User: The target is a SurA N-terminal domain-containing protein from Aquificota.

Target sequence: MAELYYGVKDRKELLNRLIEINLIYQFLVQKGIDIPDEKVDEIVQQIAKANGMTPQELARELSKYGLTLQDFREFVKKELIATEGLREYLRRKVELSEIELELAKLKEGKVKTKKRIELVTILKDKGKELLREIESGNLNLKELAEKLGGEYQSLEVEKGDLIKELDEQVWKSKEGDVIFAEDKDQIYVVKVGKILTEVSGVNEEELKRKILAKKFQEEYEKLLKELKKNSVITILE

Starting nanobody, numbered sequentially along the chain: QVQLVESGGGLVQAGGSLRLSCAASGFTLIFAYTYWYRQAPGKEREWVAAIEGGGGTTEYADSVKGRFTISRDNAKNTVYLQMNSLKPEDTAVYYCYVFYLGSYWGQGTQVTVSA

Model: All structures and binding outcomes here are computed predictions, not measurements.

User: What does G54A, in the binder's CDR2, do?

Model: Predicted binding is improved. The alanine keeps glycine's backbone hydrogen bond to target Q46 and adds packing against target I43, while the backbone of binder V2 gains a hydrogen bond to target E13. The new methyl group probably helps by covering some hydrophobic surface. G54A is carried forward.

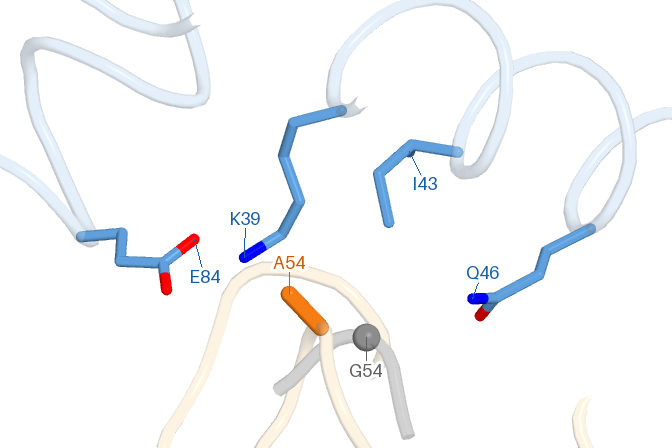
G54A, with the old residue in gray, the new one in orange, and target K39, I43, Q46 and E84 in blue. Dashes in these pictures mark polar contacts in a single prediction; the text goes by what most predictions agree on, which may be fewer bonds.

User: With that in place, how does T28I in CDR1 fare?

Model: It is predicted to bind far worse. Threonine rests against target Y5, whereas the isoleucine variant cannot be placed reliably on the target. Trading a hydroxyl for more hydrocarbon may be a poor fit here. T28 stays.

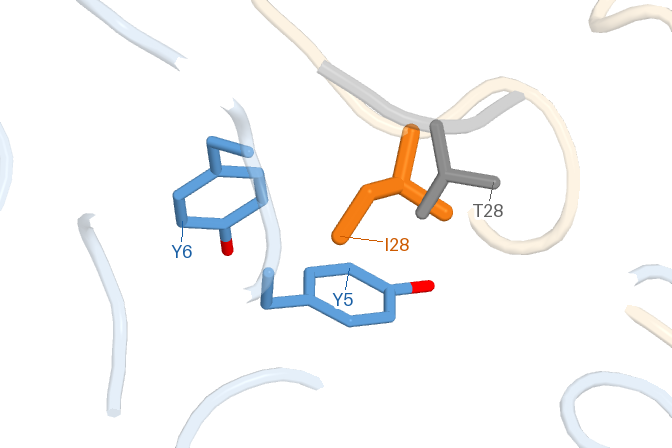
T28I overlaid on the earlier design's pose, with target Y5 and Y6.

User: What about G53A in CDR2?

Model: This change is predicted to be deleterious and is dropped. Glycine has no consistent contact with the target, and alanine only grazes target E84, so the contacts do not explain the loss. The loop may need glycine's backbone freedom.

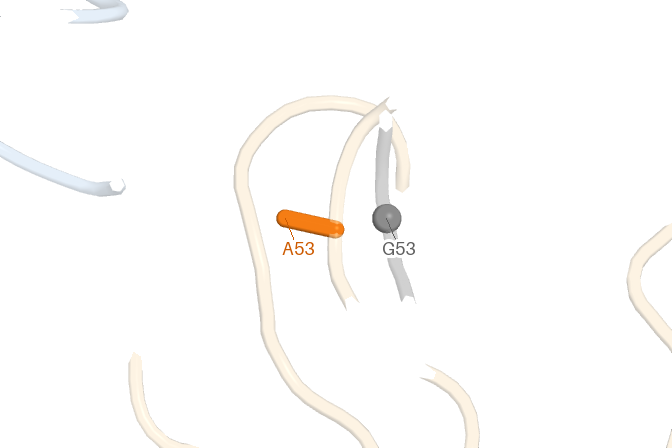
G53A, with no target residue near enough to be drawn.

User: And G102V in CDR3?

Model: Predicted binding is greatly reduced. Glycine lightly brushes target Y220, and with valine no dependable binding arrangement emerges. A branched side chain might crowd this spot or distort the loop, though that is an inference. The glycine is kept.

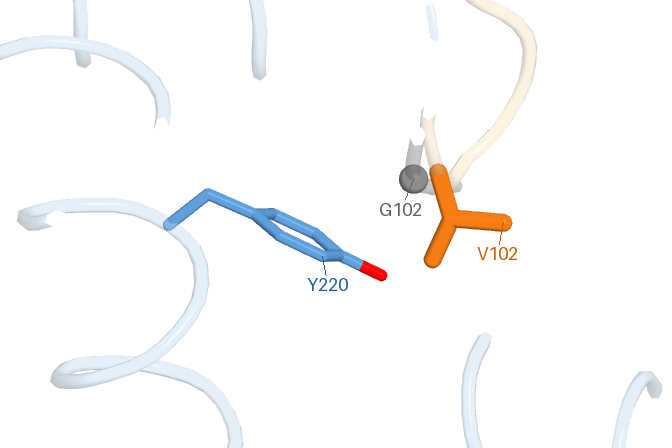
G102V superimposed on the earlier design's pose, beside target Y220.

User: What happens with its neighbor, L101F?

Model: The variant is predicted to bind much worse than the best design so far. Leucine lies against target I21, and its backbone hydrogen-bonds to target Y220. Phenylalanine reaches target I21, I24 and T83 but loses that bond. Elsewhere, binder N74 gains a hydrogen bond to target Q46, and binder V2 loses its bond to target E13. The larger ring may shift the loop at a cost that the extra packing cannot repay. L101 stays.

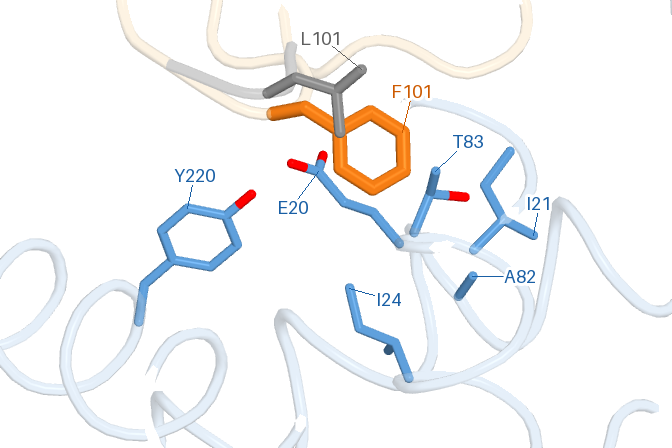
L101F, with the old binder laid onto the new pose, among target E20, I21, I24, A82, T83 and Y220.

User: How does F99Y, also in CDR3, turn out?

Model: It is predicted to be strongly deleterious. Phenylalanine nestles against target F216 and Y220, while the tyrosine variant has no trustworthy modelled position. The only addition is a hydroxyl, which may be costly to bury among these aromatic rings. F99 is retained.

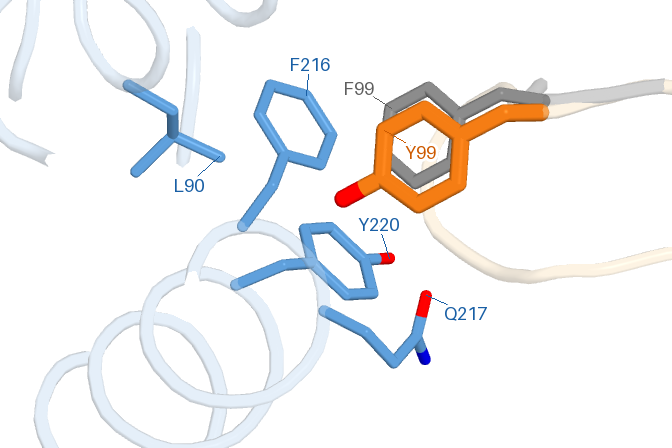
F99Y overlaid on the earlier design's pose, with target L90, F216, Q217 and Y220.

User: What of the opposite swap, Y35F in CDR1?

Model: Predicted binding is sharply reduced, so Y35 stays. The tyrosine makes only glancing contact with target R87, yet without its hydroxyl the binder's placement becomes uncertain. So faint a contact does not account for so large an effect.

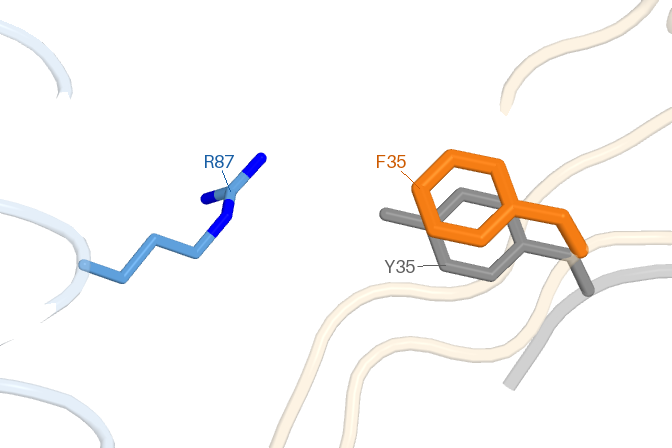
Y35F beside target R87.

User: What does F27V in CDR1 do?

Model: Predicted binding is essentially unchanged. Both side chains just skim target Y6 and R17, which suggests the ring contributes little to the interface. The hydrogen bond from binder V2 to target E13 disappears without evident cost. With nothing gained, the best design so far keeps F27.

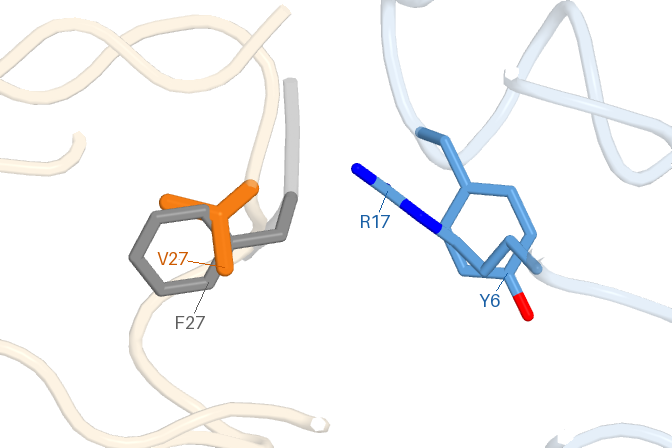
F27V with target Y6 and R17.

User: And S103P in CDR3?

Model: This variant is predicted to bind far worse. Serine hydrogen-bonds to target Q217, and the proline version yields no reliable complex. Proline both removes the hydroxyl and constrains the backbone, and either could be responsible. S103 remains.

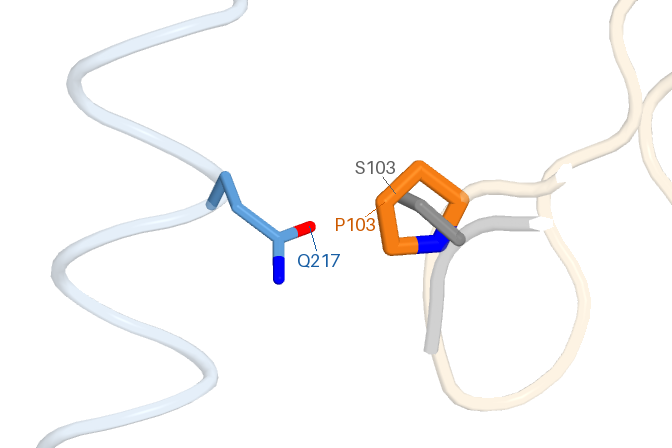
S103P next to target Q217.

User: How about G26L in CDR1?

Model: The change is predicted to be highly deleterious. The glycine backbone hydrogen-bonds to target R17, but with leucine it is unclear where the binder sits. A bulky side chain may not fit, or may disfavor the backbone shape that makes this bond. The best design so far still carries only G54A.

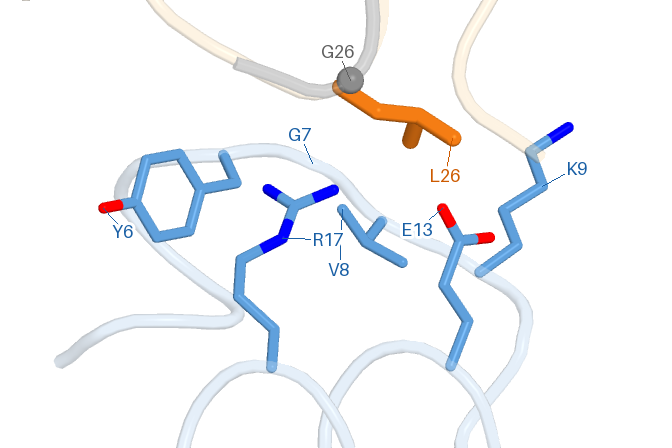
G26L superimposed on the earlier design's pose, with target Y6, G7, V8, K9, E13 and R17.

User: Back at binder position 28, what does T28N do?

Model: It is predicted to bind better. In the best design so far, threonine only packs against target Y5, whereas asparagine both packs there and makes a hydrogen bond to it. Binder V2 loses its bond to target E13. Given the isoleucine result, a polar side chain seems to suit this position. T28N joins G54A.

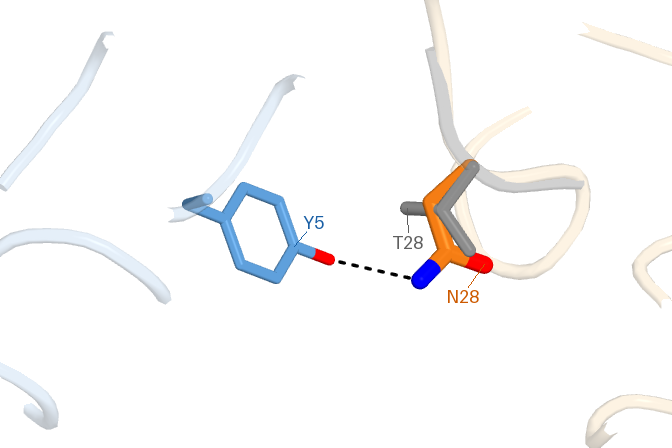
T28N beside target Y5.

User: What is the effect of adding Y33D in CDR1?

Model: That change is predicted to be beneficial. Tyrosine lies against target R87 and hydrogen-bonds to it, while aspartate keeps the packing and forms a salt bridge. Target R87 also gains a hydrogen bond with the backbone of binder F31 and packing from binder F99, although binder L101 loses contact with target R17. The smaller, negative side chain plausibly matches the arginine's charge while letting it settle among its neighbors. Y33D is carried forward.

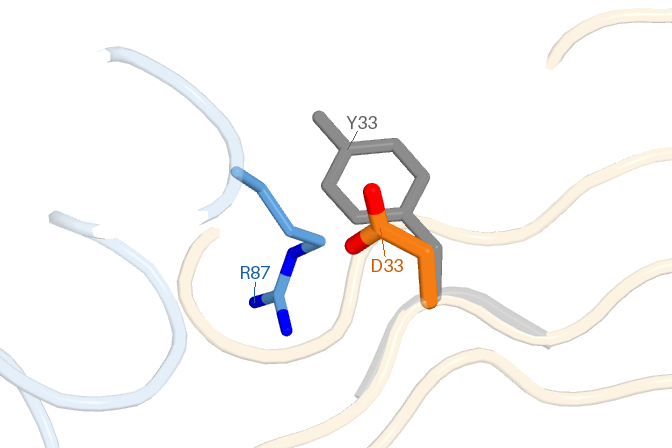
Y33D and target R87, with the old binder laid onto the new pose.

User: What if the binder's new asparagine is changed, with N28R?

Model: The change is predicted to be neutral. Arginine gives up the hydrogen bond and packing with target Y5 and leans on target I47 instead, while the backbone of binder F99 gains a hydrogen bond to target R87. The new contacts may offset the lost ones, so the bond to Y5 appears replaceable. N28 stays.

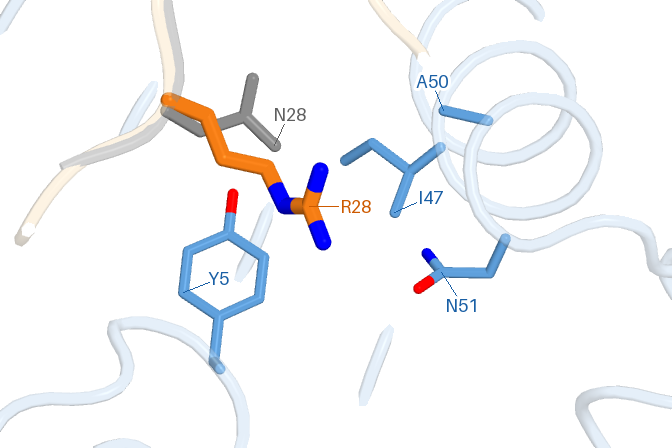
N28R with target Y5, I47, A50 and N51.

User: How does Y100L in CDR3 fare?

Model: Predicted binding is heavily reduced. Tyrosine hydrogen-bonds to target E79 and sits against target T83, and the leucine variant finds no well-defined position. Leucine has neither the hydroxyl nor the flat ring, and this variant cannot show which matters more. Y100 is kept.

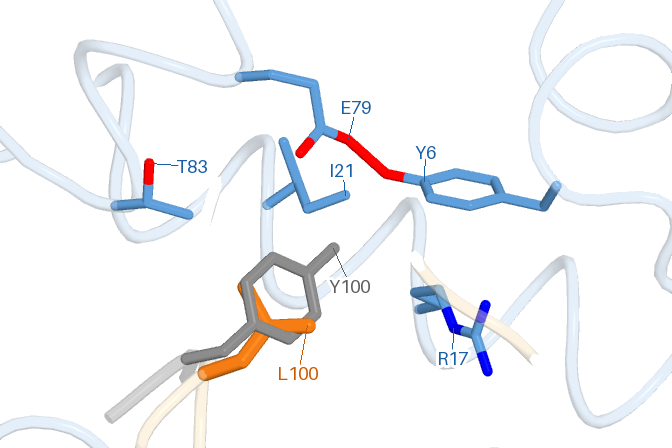
Y100L with target Y6, R17, I21, E79 and T83.

User: Which design is best overall?

Model: The one combining G54A, T28N and Y33D. It is predicted to bind far better than the starting nanobody, and its interface is modelled with confidence.

Final sequence: QVQLVESGGGLVQAGGSLRLSCAASGFNLIFADTYWYRQAPGKEREWVAAIEGAGGTTEYADSVKGRFTISRDNAKNTVYLQMNSLKPEDTAVYYCYVFYLGSYWGQGTQVTVSA

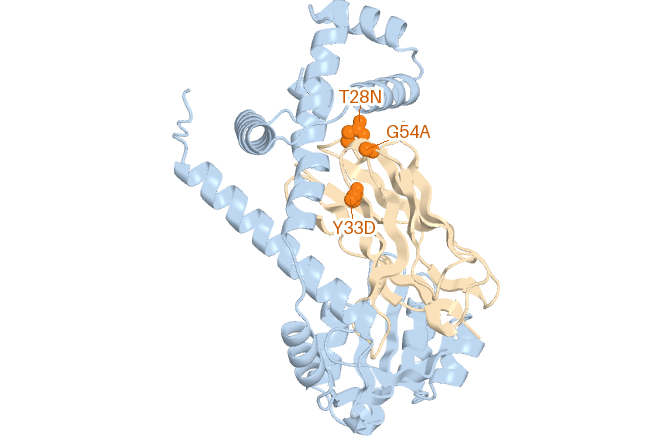
The whole final complex, with the target in pale blue, the binder in pale orange and the side chains that differ from the start as orange spheres.

User: What does this target want from a binder?

Model: The predictions favor closely fitted hydrophobic contacts supported by specific polar ones. Binder F31 occupies a broad patch that includes target Y5, I43, I47, V76 and L80, though no variant tests it. In CDR3, they favor phenylalanine at 99 against target F216 and Y220, tyrosine at 100 bonding to target E79, leucine at 101 against target I21, and serine at 103 bonding to target Q217.

Around that core, predicted binding benefits from aspartate at binder position 33 to pair with target R87, and from alanine at 54 to touch target I43. Position 28 appears to prefer a polar side chain, with asparagine and arginine doing about equally well.

The predictions argue against replacing binder glycines 26, 53 and 102, at least with the residues tried, and against isoleucine at 28, phenylalanine at 101, leucine at 100 or proline at 103. Even a single hydroxyl, added at 99 or removed at 35, greatly reduces predicted binding.